# Reshaping a minibinder against a DUF306 protein

The target is a DUF306 domain-containing protein from Myxococcia: MNQVTLEDTYWALLELNGKAITVSVNDKAPFLELSSKKASAFGFGGCNRFFGTYEATARSLSFGAMGATRMACPEGMGQEQELFTVLATTTRYEIHGSKLLLFADDEPLARFEARTKPE

The starting binder has 66 residues: NSEFIKKFLEMFNKYYKILMPNGKISEKEFLEIMNMFIEYMEKNKDDYSEEEFLEMIEVFFESLLQ

In silico complex, binder last:
Amino acid sequence: MNQVTLEDTYWALLELNGKAITVSVNDKAPFLELSSKKASAFGFGGCNRFFGTYEATARSLSFGAMGATRMACPEGMGQEQELFTVLATTTRYEIHGSKLLLFADDEPLARFEARTKPE
Amino acid sequence: NSEFIKKFLEMFNKYYKILMPNGKISEKEFLEIMNMFIEYMEKNKDDYSEEEFLEMIEVFFESLLQ
């Protein structure tokens, strides 16, 4: 039985605000990981890397101050900004099998899937 | 603080030497990561100790090596 935890899991982004994301075939896919060491969150938004802090309980999740690199990309910057807004407004989470759901209270914001970290 | 600056630079030099040969990130991206942390530390200096910032940087870079 594979148990998926919020922490120390590679969470590949699938949906933002009810819409499937887009990733070009040759591009690195957006992801989120929450490290149990020092409660650090980090990932990739499609163009820029980001990091910050988080606080979590069995049901709640909030992200603290966040930083990101300042690269420019021809595509995906709007989707990346949408992800950063989702993280900033998250108040809770649910895990269903290999899926992570983020919410602002009752409003679903994003869906991720646990995956093996790419090379 | 000169001791913190030394530790910060030593940490970035360490990961530069590890990350550049494997080609996973470009030199431009590496410099942008350094700038990201400098800016983050300036914005959040009252919330975290210098040691806590160094630990955050270490966790971030170790995640890139996985």
């Amino acid at each position: 039985m594979n148990q998926v935890t919020l922490e120390d899991t590679y969470w590949a982004l699938l949906e933002l605000n009810g819409k499937a994301i887009t990733v070009s075939v040759n591009d690195k896919a957006p992801f989120l990981e929450l490290s149990s060491k020092k409660a650090s969150a980090f990932g990739f938004g499609g163009c820029n890397r980001f990091f910050g802090t988080y606080e979590a309980t069995a049901r709640s999740l909030s992200f603290g101050a966040m930083g990101a690199t300042r690269m420019a990309c021809p595509e995906g910057m709007g989707q990346e900004q949408e992800l950063f807004t989702v993280l900033a407004t998250t108040t809770r989470y649910e895990i269903h099998g290999s899926k992570l759901l983020l919410f602002a209270d009752d409003e679903p914001l994003a869906r991720f899937e646990a995956r093996t970290k790419p090379e | 603080n000169s001791e913190f600056i030394k530790k910060f630079l030593e940490m970035f030099n360490k990961y530069y030497k590890i990350l550049m040969p494997n080609g996973k990130i470009s030199e431009k991206e590496f410099l942008e990561i350094m700038n990201m942390f400098i800016e983050y530390m300036e914005k959040n200096k009252d919330d975290y100790s210098e040691e806590e910032f160094l630990e955050m940087i270490e966790v971030f870079f170790e995640s890139l090596l996985q």

The site spans the target's strands and nearby loops, mixing hydrophobic Phe42, Phe51 and Met71 with positively charged Lys37, Lys38, Arg49 and Arg70. The binder meets it with its second and third helices.

All structures and binding effects here are computed, not measured. Each round makes changes to the best design so far, called the parent.

## Round 1: Phe61 to Leu

Binder Phe61, in helix 3, has no steady target contact. Would Leu here outcompete the parent?

Result: Plausibly yes. Predicted binding improves, and this becomes the parent. Leu61 also stays off the target, but binder Ile33 now meets target Arg49, so the helices may settle differently.

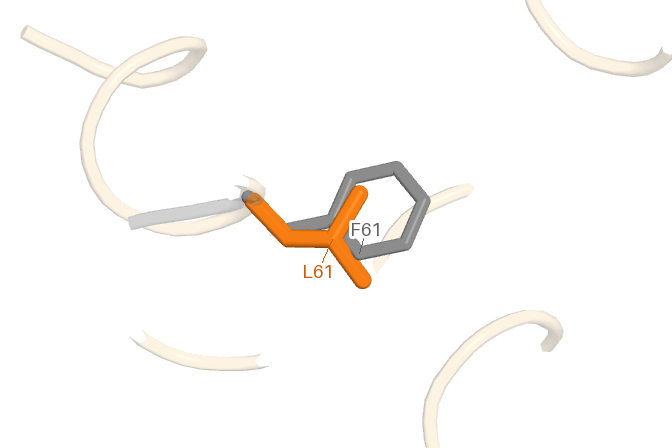
Phe61 to Leu, old side chain gray and new orange; target residues, blue elsewhere, are too distant to draw. The close-ups each come from a single predicted structure, whose polar contacts are dashed; the text follows the consensus of the predictions, so the two can differ.

## Round 2: Phe12 to Leu, Asn13 to Glu, Met56 to Leu

Binder Met56, in helix 3, rests on target Phe51; the two helix 1 residues lack steady contacts. How does binding shift, if at all?

Result: The prediction hardly shifts, so the parent stays. Leu56 touches target Ser40, Phe51 and Thr53, but contacts lost at target Arg49 and Arg70 may offset that.

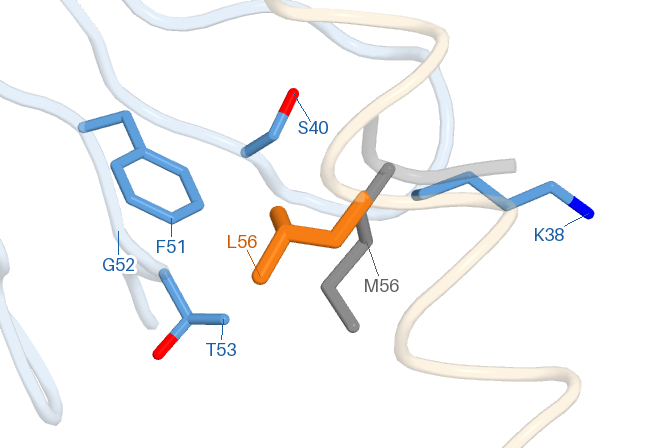
Met56 to Leu, with target Lys38, Ser40, Phe51 and Thr53.

## Round 3: Gln66 to Asp

The binder's last residue, Gln66, lies against target Lys117. How does Asp compare?

Result: It probably matches the parent in predicted binding and is not kept. Asp66 touches the same lysine without forming a salt bridge.

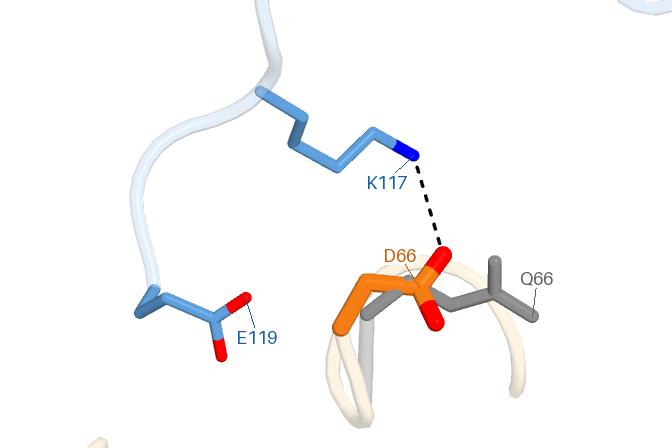
Gln66 to Asp, with target Lys117 and Glu119.

## Round 4: Met56 to Val

Binder Met56 lays a long, flexible side chain on target Phe51. Is Val worth it?

Result: Probably not; binding is predicted to fall. Val56 touches target Lys38 and Phe51, but binder Glu55 loses its salt bridge and Ser63 its hydrogen bond. Shorter than Met or Leu and branched near the backbone, Val may seat helix 3 less well.

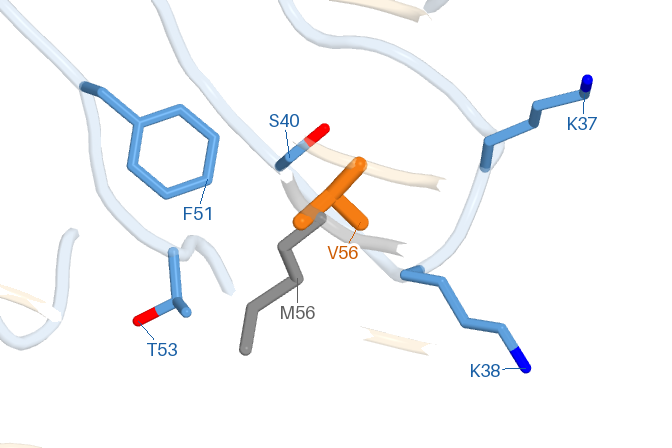
Met56 to Val, with target Lys38, Ser40 and Phe51.

## Round 5: Ile25 to Leu, Tyr40 to Asn, Gln66 to Ile

Binder Tyr40, in helix 2, covers target Phe51, Ala65 and Met66 and hydrogen-bonds to the Ala65 backbone. In the binder's loops, Ile25 grazes target Arg49 and Gln66 meets target Lys117. Do these changes damage the interface?

Result: Yes, predicted binding suffers badly. Asn40 retains only target Phe51, Leu25 remains marginal, and Ile66 moves to target Glu119. The lost ring is a likely cause, though not tested alone.

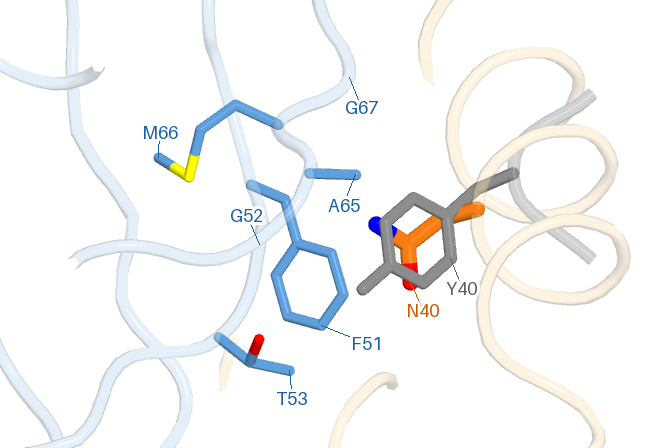
Tyr40 to Asn, with target Phe51, Ala65 and Met66.

## Round 6: Lys24 to Glu, Glu29 to Arg, Met36 to Leu

In binder helix 2, Glu29 forms a salt bridge with target Arg49, and Met36 nestles against target Phe51, Gly67 and Ala68. Binder loop residue Lys24 brushes target Glu119. Would these changes hurt the grip?

Result: Yes, modelled binding weakens sharply, and the binder cannot be placed reliably. Arg29 may repel target Arg49, and branched Leu36 may fit poorly, but the effects cannot be separated.

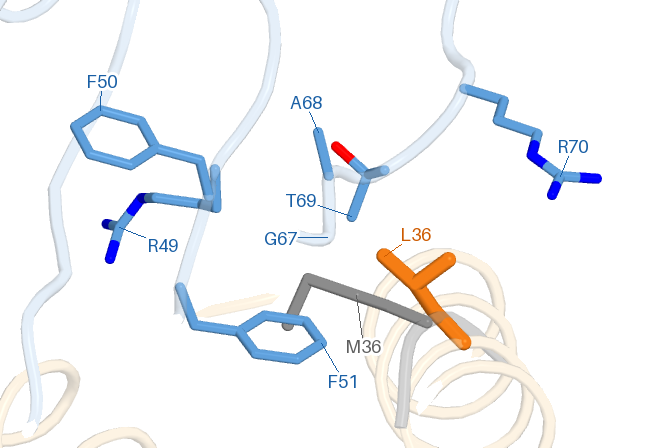
Met36 to Leu, with target Phe51, Gly67 and Ala68.

## Round 7: Gln66 to Asn

Binder Gln66 touches target Lys117. Would the shorter Asn beat the parent?

Result: Plausibly not; they are predicted to be evenly matched. Asn66 only skims target Lys117 and Pro118, suggesting the original contact contributes little.

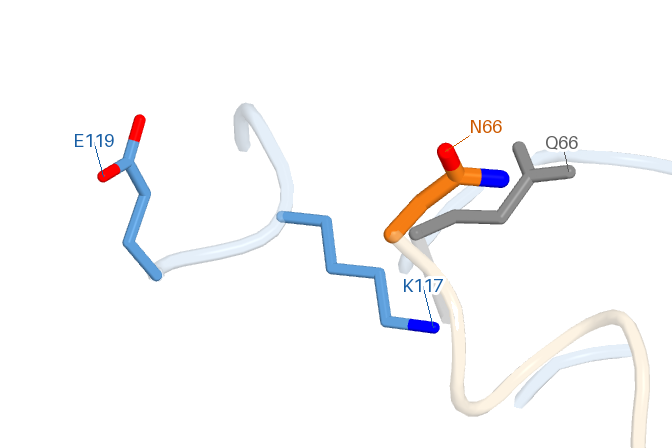
Gln66 to Asn, with target Lys117 and Glu119.

## Round 8: Glu52 to Asp

Binder Glu52, in helix 3, makes a salt bridge with target Lys38. Does Asp shift binding?

Result: No real shift is predicted, and the parent stays. The shorter acid still forms the bridge, which probably explains the tie.

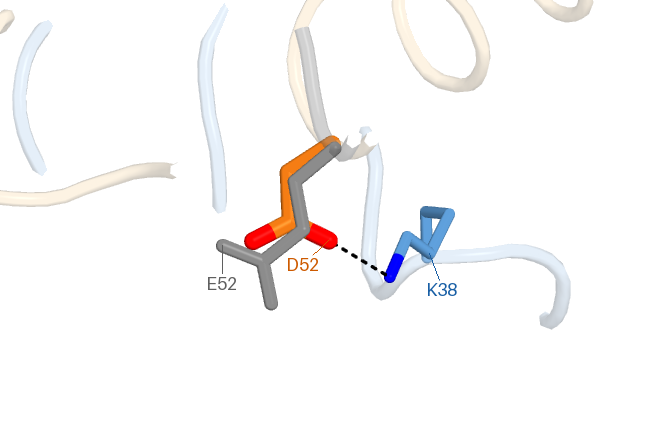
Glu52 to Asp, with target Lys38.

## Round 9: Glu32 to Asp, Glu52 to Asp, Val59 to Ala

Binder Glu32, in helix 2, touches target Thr69 and Met71 and hydrogen-bonds to the target's Arg70 backbone. In helix 3, Glu52 pairs with target Lys38, and Val59 leans on target Lys37. How do three shorter side chains compare?

Result: They are predicted to fall far below the parent. Asp32 keeps only target Thr69, Asp52 loses its bridge, and Ala59 scarcely reaches target Ser40. Since Asp52 alone is tolerated, lost reach at 32, 59 or both is the likelier cause.

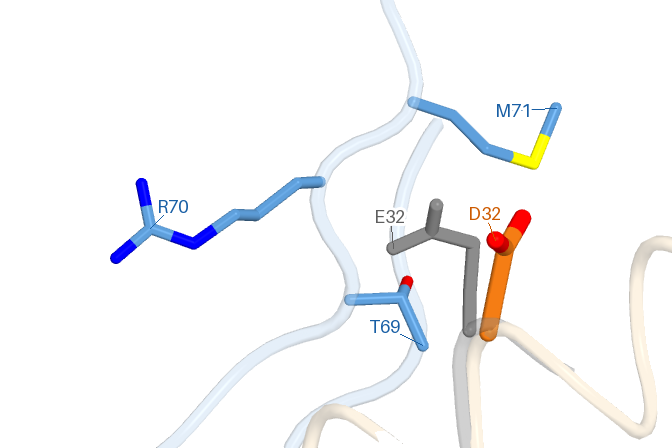
Glu32 to Asp, with target Thr69, Arg70 and Met71.

## Round 10: Glu39 to Thr

Binder Glu39, in helix 2, forms a salt bridge with target Arg70. Is Thr worthwhile?

Result: Not for binding; no change is expected, and Glu stays. Thr39 has no steady contact, so the bridge may be worth little, as is common when water competes for surface charges.

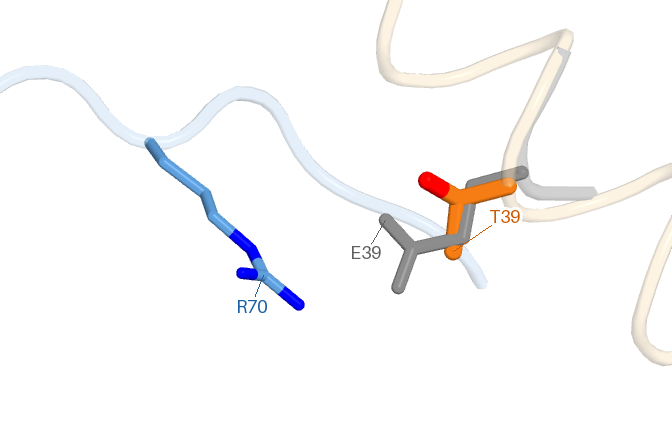
Glu39 to Thr, with target Arg70.

## Round 11: Glu52 to Asp, Val59 to Ile, Leu64 to Glu

Along binder helix 3, Glu52 pairs with target Lys38, Val59 touches target Lys37, and Leu64 rests on target Arg49. Do these changes harm the interface?

Result: No, predicted binding benefits, and all three enter the parent. Asp52 keeps its bridge, Ile59 reaches both lysines, and Glu64 adds a salt bridge to target Arg49. Broader packing and charge pairing could each help, but neither is isolated.

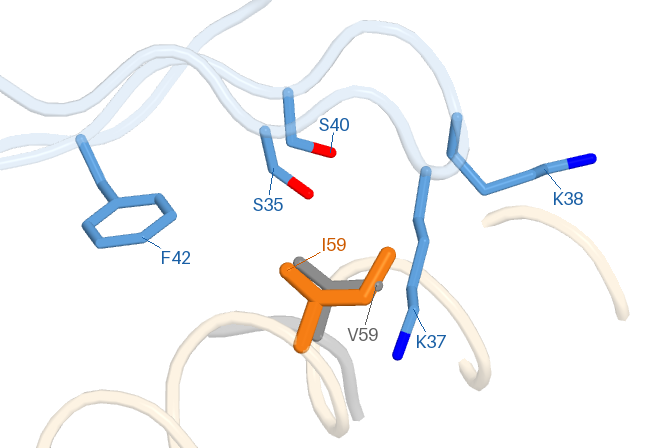
Val59 to Ile, with target Lys37, Lys38 and Phe42.

## Round 12: Ile25 to Val

Binder Ile25 now sits against target Arg49. Would Val loosen the grip?

Result: No, binding is expected to hold steady, and the parent stays. Val25 hardly reaches the arginine, so this loop contact seems dispensable.

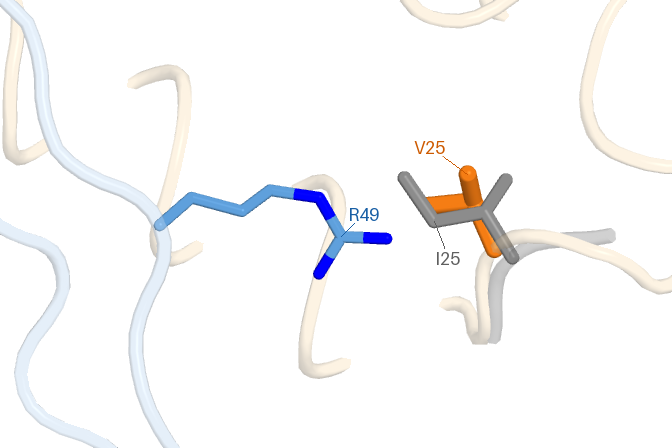
Ile25 to Val, with target Arg49.

## Round 13: Asn13 to Glu, Met20 to Ile, Asn44 to Gln

Binder Asn13 and Met20, in helix 1, lack steady contacts, while Asn44, in helix 2, grazes target Ala65. Would this variant outcompete the parent?

Result: No, it is predicted to lose. Gln44 settles onto target Ala65, but binder Ile25, Glu29 and Glu32 lose some packing. Glu13 and Ile20 stay off the target, and the contacts don't identify a culprit.

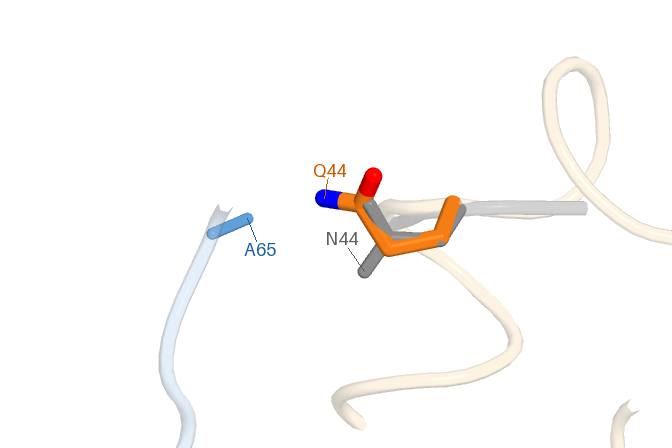
Asn44 to Gln, with target Ala65.

## Round 14: Phe4 to Leu, Tyr48 to Lys, Phe53 to Leu

Binder Phe4 and Phe53, in helices 1 and 3, have no lasting target contact; loop residue Tyr48 brushes target Thr53. Which way does binding move, if at all?

Result: Predicted binding shifts downward. Contacts at the changed positions look the same, yet binder Tyr40 loses its hydrogen bond and some packing. The replaced rings may support the binder's own fold.

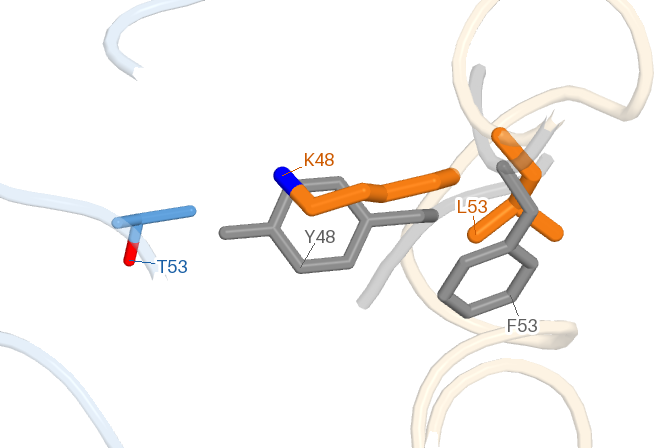
Tyr48 to Lys and Phe53 to Leu, with target Thr53.

## Round 15: Glu29, Tyr40 and Asp52, each to Asn

Binder Glu29 and Asp52 pair with target Arg49 and Lys38, respectively. Binder Tyr40 covers target Phe51, Gly52, Ala65 and Met66. How do three asparagines compare?

Result: They are predicted to underperform the parent by a wide margin. Both salt bridges vanish, though Asn52 hydrogen-bonds to target Lys38. Asn40 keeps the hydrogen bond to target Ala65 but packs only against target Phe51. Hydrogen bonds apparently cannot make up for the lost ring and charges together.

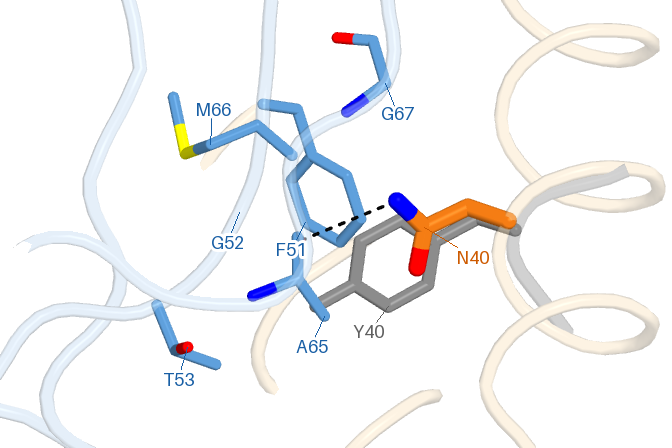
Tyr40 to Asn, with target Phe51, Gly52, Ala65 and Met66.

## Round 16: Gln66 to Asn

Binder Gln66 still meets target Lys117. Is Asn worth having in this parent?

Result: Not for binding, which is predicted to stay level, so Gln remains. Asn66 again just brushes target Lys117 and Pro118, consistent with a tolerant chain end.

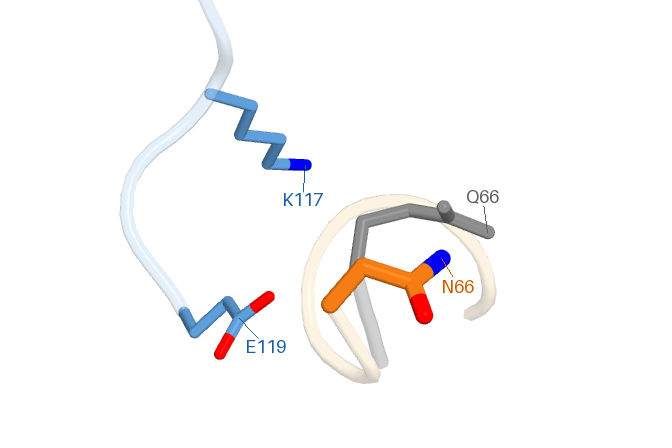
Gln66 to Asn, with target Lys117 and Glu119.

## Round 17: Met36 to Asn

Binder Met36 lies against target Phe50, Phe51, Gly67, Ala68 and Thr69. Does Asn damage the interface?

Result: Yes, predicted binding suffers greatly, and no dependable bound arrangement emerges. A short, polar amide probably cannot fill this largely nonpolar spot.

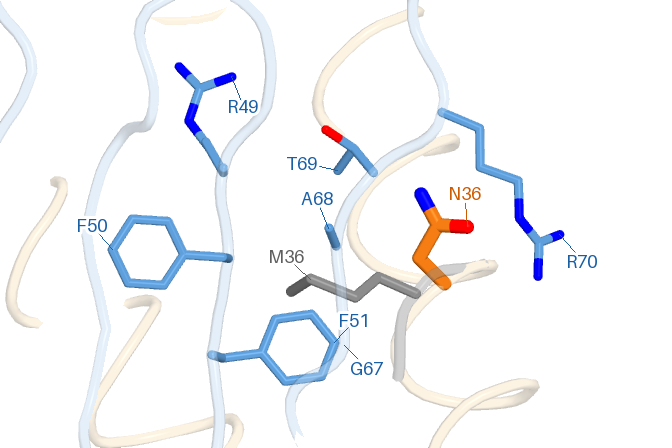
Met36 to Asn, with target Phe50, Phe51, Gly67, Ala68 and Thr69.

## What this target wants

The best design comes from round 11 and carries Glu52 to Asp, Val59 to Ile, Phe61 to Leu and Leu64 to Glu. It is predicted to bind far better than the start, with a confidently modelled interface.

Its sequence is: NSEFIKKFLEMFNKYYKILMPNGKISEKEFLEIMNMFIEYMEKNKDDYSEEDFLEMIEIFLESELQ

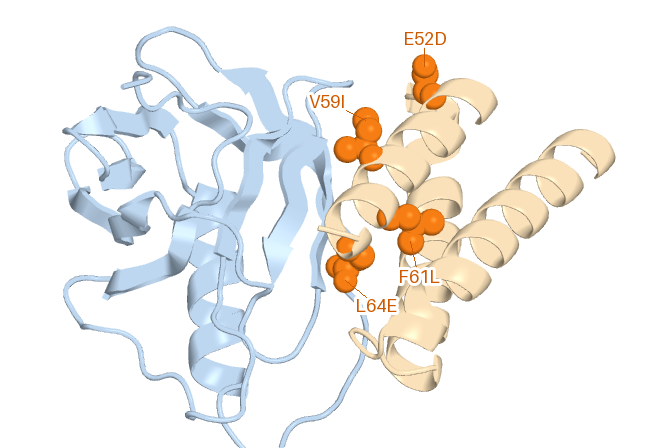
The final complex, target pale blue and binder pale orange, with changed side chains as orange spheres.

The predictions favor a hydrophobic center, with binder Met36, Phe37, Tyr40, Met56 and Phe60 around target Phe51. The evidence is most direct at 36, where Asn is very costly, and at 56, where Val falls short. An aromatic ring at 40 also looks valuable, though it is only replaced alongside other changes.

Around that center, they favor binder acids facing the target's positive charges: Glu29 and Glu64 at target Arg49, and Asp or Glu at 52 plus Glu55 at target Lys38. They also favor the binder's long Glu32, bulky Ile59 and, off the interface, Leu61. Binder positions 25, 39 and 66 tolerate the single changes tried.

By these predictions, avoid small polar residues in the center, shortening 32 and 59 together, and probably a positive charge at 29. Be wary, too, of replacing several aromatic residues behind the interface at once.